Target, a GIY-YIG domain-containing protein from the Patescibacteria group: MKFYYVYLLYNPKKNFIYIGYSENLKQRVQEHDKGKVKSTKFYTPLKLIFYEAYPTRSDAQRREKYLKSNKGRTTLMTMMKDFFEKG

Starting design, a 94-residue minibinder: MALSDEALDKFLKNVFKAATKAKKVEIEIKKVRSEDGKEYTAIEIKFFDDDGKIVAYFLSLIGSDGTVLIVQVFGPDIDLDLLDLIKEKLEEIQ

Folding the sequences together gives this model.
């Protein structure tokens, strides 16, 4: 069974959050860590702090679009409230 | 099907290095049903520090065929290789 991932990368020192989609989460995270992704290369090191797995591509891509919206960002902050306040 | 809290605790402490600071672990196991009538077992695990704040979270679904899917995870630095080990251990105790 194939899964489709929506994930969050975080650099706490730069207060930077990246939301992404991938069909191969391990490979994609490694590309970010090696500075091979233009949108994040200046924000390394990045930590994987969240992911969700979906059985269909359309559900994962719909979720990625939502989490990138203002409403989705609020949902993330509410869901992980204690995590972000620990800091 | 039986889950050992002690065995699960040992493996999760190895998975989340920040979880070595975890004071308390809460495990909830529920049966859930999808709209098409399929049943799943949901395992939700919350890790708390000394201040009572969540430092890590893990949610998996187990299908009737015993297949384990880790559907939602957050924590300070998720190690995907270690999550694969958790999945294997959950499948072993099914």
């Amino acid at each position: 069974m194939k899964f489709y991932y929506v994930y969050l990368l975080y650099n706490p020192k730069k207060n930077f959050i990246y939301i992404g989609y991938s069909e191969n989460l391990k490979q994609r995270v490694q590309e970010h860590d090696k500075g091979k992704v233009k949108s994040t290369k200046f924000y390394t090191p990045l930590k994987l702090i969240f992911y969700e797995a979906y059985p269909t591509r359309s559900d994962a891509q719909r979720r990625e679009k939502y989490l990138k919206s203002n409403k989705g960002r609020t949902t993330l902050m509410t869901m992980m409230k204690d995590f972000f306040e620990k800091g | 099907m039986a889950l050992s809290d002690e065995a699960l605790d040992k493996f999760l402490k190895n998975v989340f290095k920040a979880a070595t600071k975890a004071k308390k672990v809460e495990i909830e196991i529920k049966k859930v049903r999808s709209e098409d009538g399929k049943e799943y077992t949901a395992i939700e695990i919350k890790f708390f520090d000394d201040d009572g704040k969540i430092v890590a979270y893990f949610l998996s679904l187990i299908g009737s065929d015993g297949t384990v899917l880790i559907v939602q995870v957050f924590g300070p630095d998720i190690d995907l290789d270690l999550l694969d080990l958790i999945k294997e251990k959950l499948e072993e105790i099914q």

The site centres on the target strand running from K47 to Y54, flanked by target F3 and by helices bearing target L25, K26, M79, M80 and F83. The binder's fourth strand and the following loop pair with that strand through backbone hydrogen bonds, while its second helix lies against target K26 and Y51. All structures here are computed, and each substitution's effect is inferred from a prediction rather than measured.

Each round alters the parent sequence, the best design so far. Residues belong to the binder unless labelled as the target's.

## Round 1

Q: Would L83A hurt the binder's predicted grip on the target?

A: No, it is expected to improve it. L83, in the second helix, rests against target Y51, and alanine keeps that contact. Elsewhere, V68 replaces L69 against target F3, I70 meets target E52 and Y54, and D49 loses its salt bridge to target K86. The smaller side chain may let the binder settle differently along the strand. L83A enters the parent sequence.

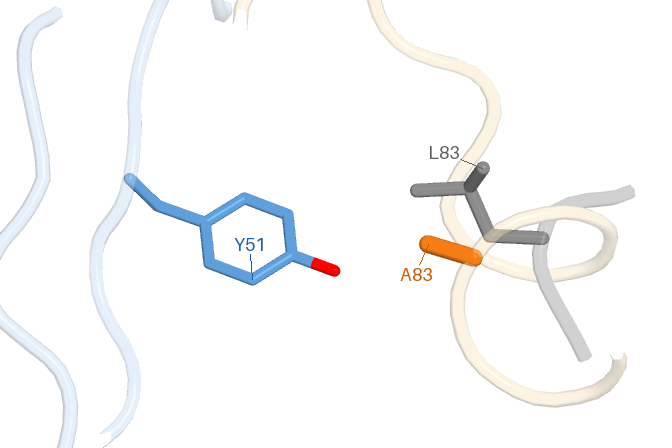
L83A beside target Y51, with the old side chain in gray, the new one in orange and the target in blue. Each close-up shows one of several predicted models, with close polar atoms joined by dashes; the text goes by what most predictions agree on, which may be fewer bonds.

## Round 2

Q: Does G75A bring about stronger predicted binding than the parent sequence has?

A: No, modelled binding weakens sharply. Both glycine and alanine at this loop position form a backbone hydrogen bond with target I49. However, L80 trades target Y51 for V29, and Q94 reaches target M1, suggesting that the added methyl group shifts the binder. G75 stays.

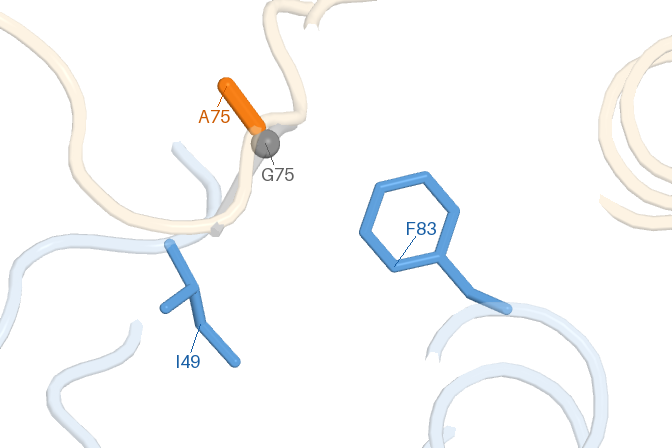
G75A with target I49 and F83.

## Round 3

Q: True or false: Q72R+G75A+E88A strengthens predicted binding.

A: False; it is essentially unchanged. Q72 hydrogen-bonds to target E52, whereas arginine forms a salt bridge with it and reaches target M79, though it also approaches the like charge of target R63. A75 keeps its backbone bond, and position 88 has no steady target contact. Since G75A alone is costly, its companions apparently compensate, but neither is isolated. The parent sequence stands.

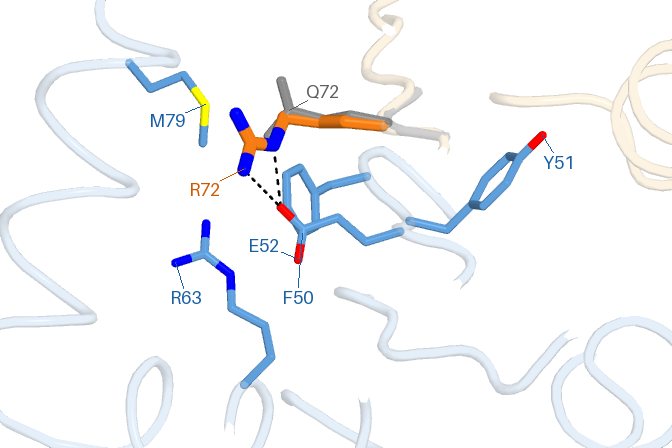
Q72R among target F50, Y51, E52, R63 and M79.

## Round 4

Q: Is D77E a gain, a loss or neutral for predicted binding?

A: A large predicted loss. Either acidic side chain lies against target K47 from the loop, and the only contact lost is between I70 and target E52. The contacts do not explain so large a drop. The variant is set aside.

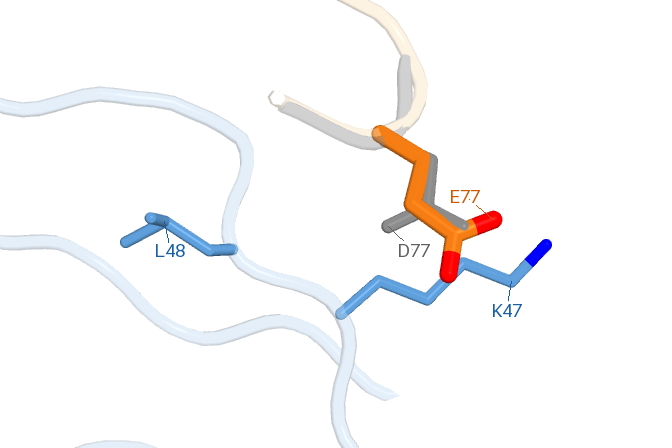
D77E near target K47 and L48.

## Round 5

Q: Would L69V+Q72R+F74M loosen the binder's modelled hold?

A: No, binding is expected to hold steady. Position 69 only grazes the target before and after. R72 again pairs with target E52 near target R63, and M74 keeps the phenylalanine's contacts with target F50 and M80 while adding target F83. The added contacts bring no net benefit in this combination, which is not kept.

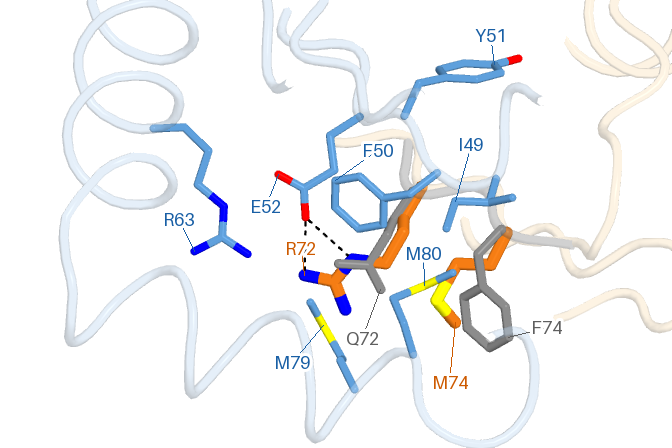
Q72R and F74M with target I49, F50, Y51, E52, R63, M79 and M80.

## Round 6

Q: Is I54Y+V73L+F74Y predicted to bind more strongly than the parent sequence?

A: No, predicted binding is far weaker, and the binder cannot be placed reliably. In the parent sequence, I54 has no steady target contact, V73 meets target Y51 through both backbone and side chain, and F74 sits against target F50 and M80. Enlarging two neighbouring strand residues may crowd the pairing, although no single substitution can be blamed. All three are discarded.

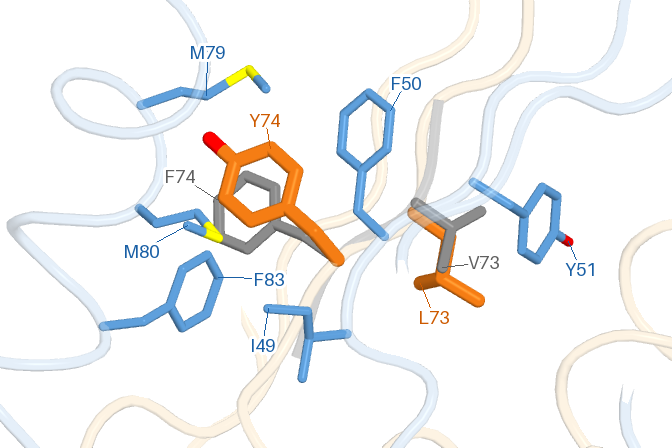
V73L and F74Y with target I49, F50, Y51, M79, M80 and F83.

## Round 7

Q: True or false: I70P strengthens computed binding.

A: False; computed binding gets much weaker. I70 lies in the fourth strand against target E52 and Y54, and with proline no dependable bound arrangement emerges. Proline lacks an amide hydrogen and restricts the backbone, so it plausibly distorts the strand just beside the bond from V71 to target A53. It is rejected.

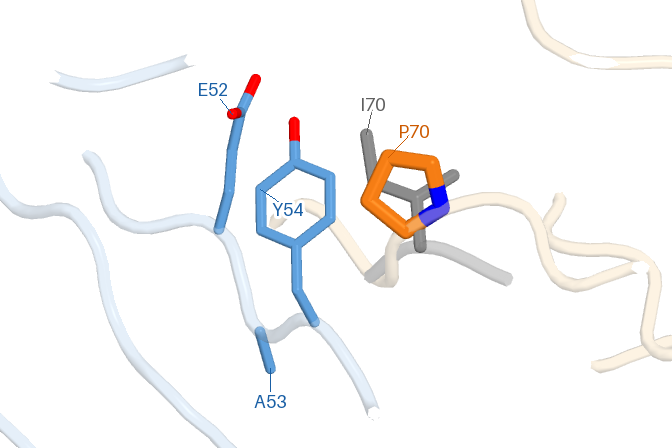
I70P beside target E52, A53 and Y54.

## Round 8

Q: Which label fits the predicted effect of E91I on binding: gain, loss or neutral?

A: Loss, and the predicted drop is large. E91, in the second helix, only brushes target M1 and F3, yet the isoleucine variant has no trustworthy placement. Such faint contacts do not account for this; perhaps a hydrophobic, β-branched residue suits this part of the helix poorly. E91 stays.

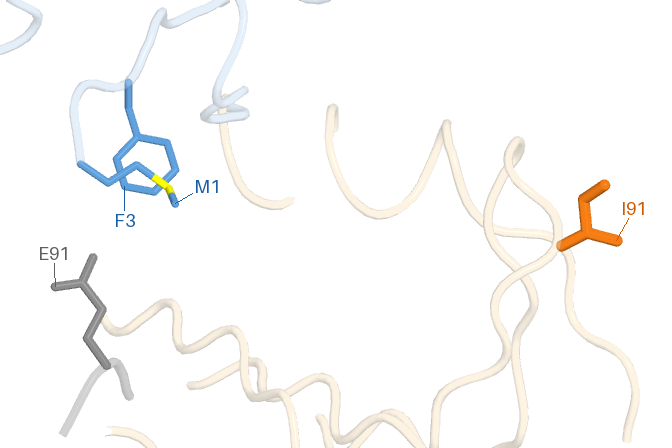
E91I near target M1 and F3, with the variant laid onto the earlier design's pose.

## Round 9

Q: Would I70L+V71L+V73Q+L80I hurt the predicted grip?

A: Yes, it is expected to weaken binding greatly. The strand keeps its contacts, with L71 adding packing against target F3 and A53, and Q73 adding a hydrogen bond to target Y51. In the helix, however, I80 retains target L25 and K26 but loses target L48 and Y51, and D84 loses its salt bridge to target K26. A less well seated helix may outweigh the additions, though the four effects cannot be separated. The parent sequence stands.

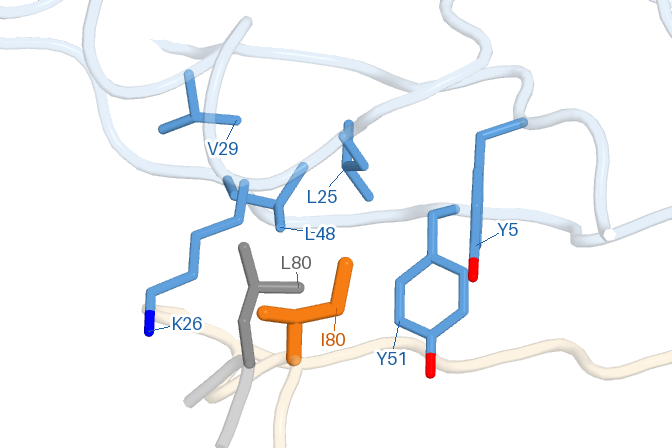
L80I among target Y5, L25, K26, V29, L48 and Y51.

## Round 10

Q: Does S60A+Q72R+F74M give stronger modelled binding than the parent sequence?

A: Yes, stronger binding is predicted. R72 turns the hydrogen bond with target E52 into a salt bridge, and flexible M74 spreads over target F50, M79, M80 and F83, where phenylalanine meets only target F50 and M80. Position 60, in the third strand, has no steady target contact either way.

Round 5 has the same pair with L69V instead of S60A and is neutral, so context matters. A60 might help indirectly, through packing within the binder. All three substitutions are carried forward.

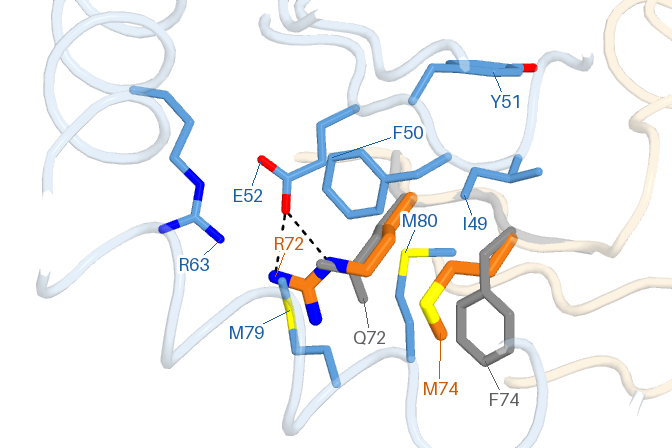
Q72R and F74M facing target I49, F50, Y51, E52, R63, M79 and M80.

## Round 11

Q: True or false: V68I+L69V+D77E strengthens predicted binding.

A: True, predicted binding improves. Position 68 still leans on target F3, position 69 still skims target A53, Y54 and P55, and position 77 still meets target K47, so the contacts offer no explanation. D77E is very costly alone in round 4, which shows that an outcome need not transfer to a different sequence. All three join the parent sequence.

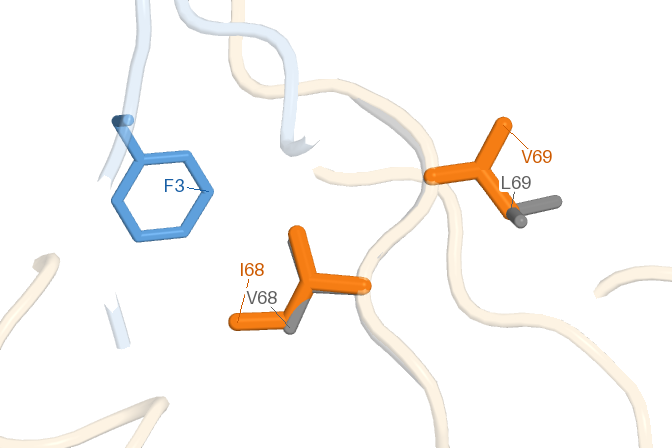
V68I and L69V near target F3.

## Round 12

Q: Does I54Q count as a gain, a loss or neutral in the prediction?

A: Neutral. By now I54, in a loop, touches target F83, and glutamine does likewise. This contact apparently does not require a fully hydrophobic side chain. The parent sequence is unchanged.

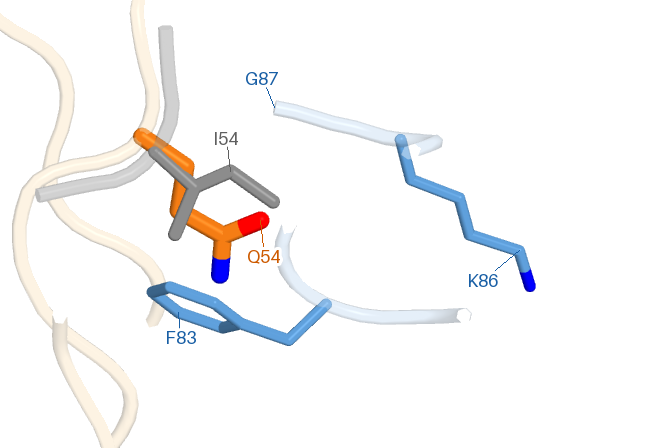
I54Q with target F83, K86 and G87.

## Round 13

Q: Would V69L+E77K+I78G+D81S hurt the computed hold on the target?

A: Yes, computed binding falls steeply, leaving no reliable complex. In the parent sequence, I78 forms a backbone bond with target L48 and nestles against target L48 through Y51; glycine removes that side chain. K77 puts a positive charge where E77 meets target K47, and S81 cannot replace the salt bridge from D81 to target K26. Any of these could contribute, while position 69 has little contact to lose. None is kept.

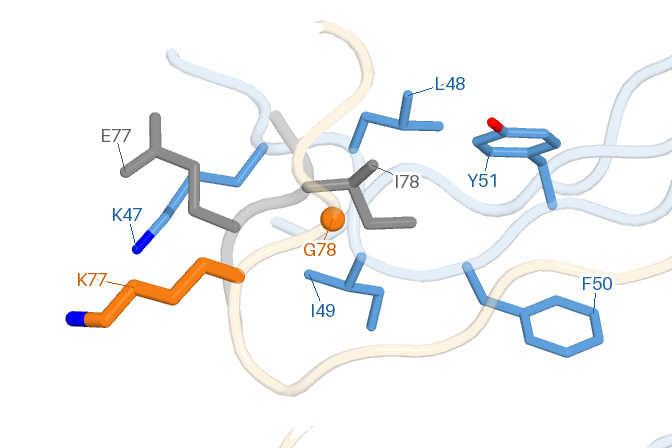
I78G and E77K along target K47, L48, I49, F50 and Y51.

## Round 14

Q: Does G63S+V69Y+G75S bring stronger predicted binding than the parent sequence?

A: No, predicted binding weakens. Position 63 makes no steady contact, Y69 remains marginal, and S75 keeps the backbone bond to target I49. I68, K87 and E91 gain contacts with target M1, but L80 loses target L25, L48 and Y51. As in round 2, a side chain at position 75 may displace the helix, though here it is not isolated. The variant is dropped.

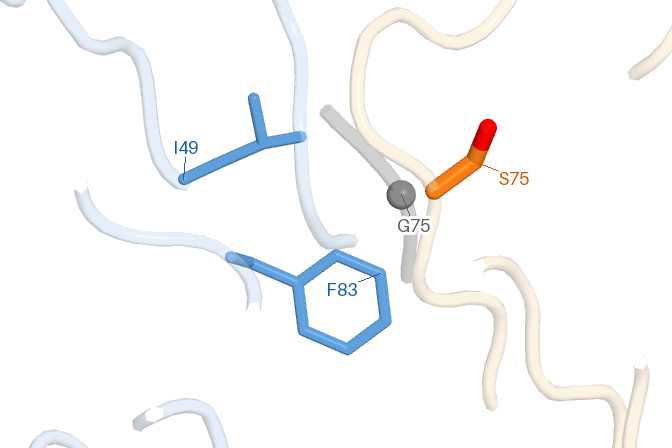
G75S with target I49 and F83.

## Round 15

Q: True or false: D81E strengthens modelled binding.

A: False; modelled binding is about the same. Aspartate and glutamate both form a salt bridge from the second helix to target K26, and the extra length seems to offer nothing. D81 stays.

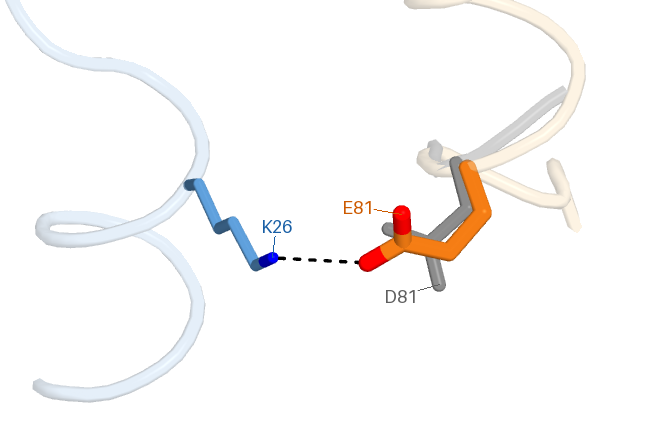
D81E beside target K26.

## Round 16

Q: Is I27L+I54Q+T67S+I70L a predicted gain, loss or neutral change?

A: A predicted gain. Position 27, in the first strand, has no steady target contact, Q54 keeps target F83, and L70 keeps target E52 and Y54. The only addition is a faint touch between S67 and target M1, so the contacts leave the cause unclear. I54Q alone is neutral in round 12, which points to the others or to the combination. All four are carried forward.

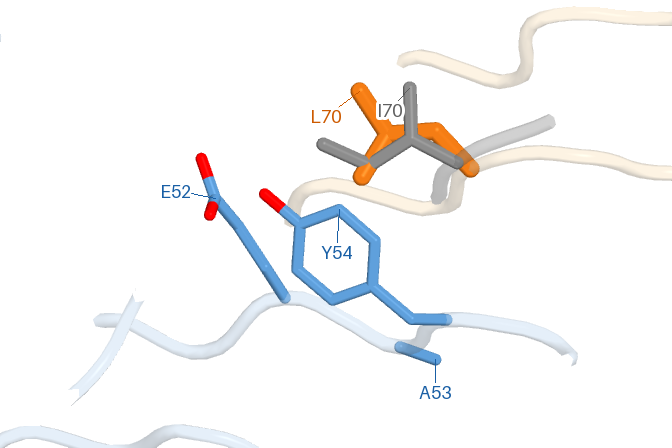
I70L against target E52, A53 and Y54.

## Round 17

Q: Would D81E hurt the predicted grip of this new parent sequence?

A: No, binding is expected to hold steady. This time D81's salt bridge to target K26 disappears, and glutamate finds no stable partner on the target. That suggests the bridge contributes little here, as is common for ion pairs open to water. D81 is retained.

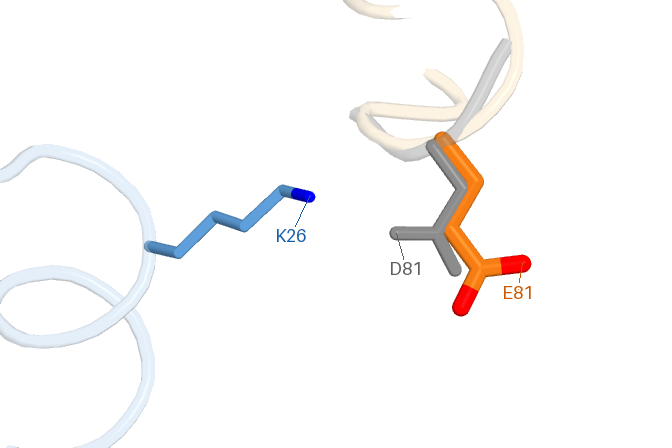
D81E and target K26.

## Round 18

Q: Does K87V yield stronger computed binding than the parent sequence?

A: Yes, computed binding strengthens. K87, in the second helix, lies against target F3, whereas valine only just reaches it. Added contact therefore cannot explain the result; removing a long, charged side chain from beside an aromatic ring may be what helps. K87V is kept.

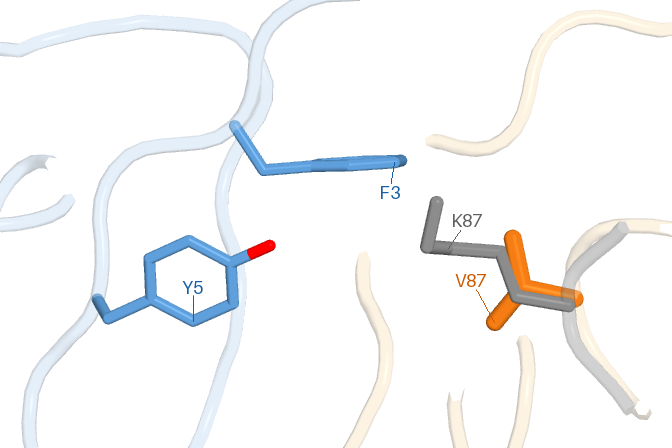
K87V near target F3 and Y5.

## The resulting design

The round 18 variant is the best overall, with far better predicted binding than the start. It carries I27L+I54Q+S60A+T67S+V68I+L69V+I70L+Q72R+F74M+D77E+L83A+K87V.

Final sequence: MALSDEALDKFLKNVFKAATKAKKVELEIKKVRSEDGKEYTAIEIKFFDDDGKQVAYFLALIGSDGSIVLVRVMGPEIDLDLADLIVEKLEEIQ

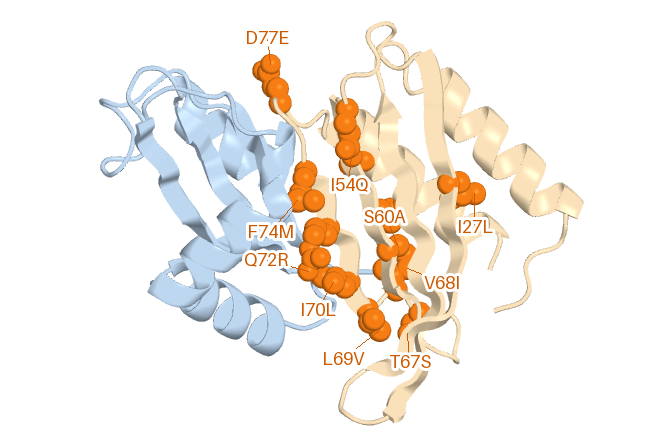
The whole final complex, with the target in pale blue, the binder in pale orange and side chains that differ from the start as orange spheres.

## What this target wants

The predictions favor a binder that extends the target's sheet, with V71, V73, G75 and I78 bonding through their backbones to target A53, Y51, I49 and L48. Glycine is the safest choice at position 75, although alanine is tolerated in one combination. Around this pairing, the favored design places aliphatic side chains at 68 against target F3, at 70 against target Y54, and at 73 and 78 against target Y51. R72 pairs with target E52 and M74 covers the patch of target F50, M79, M80 and F83, a pair whose predicted benefit appears together with S60A.

In the helix, the predictions favor leucine at 80 against target L25, L48 and Y51, with small nonpolar residues nearby: A83 and V87 are the only improvements shown by single substitutions. Position 54 accepts isoleucine or glutamine, and position 81 either acid.

They argue against proline at 70 in the pairing strand and isoleucine at 91. With less certainty, because the substitutions come in groups, they also disfavor enlarging V73, stripping away the I78 side chain and drawing position 80 off target L48 and Y51. Glutamate at 77 depends on its context and needs checking in each new sequence.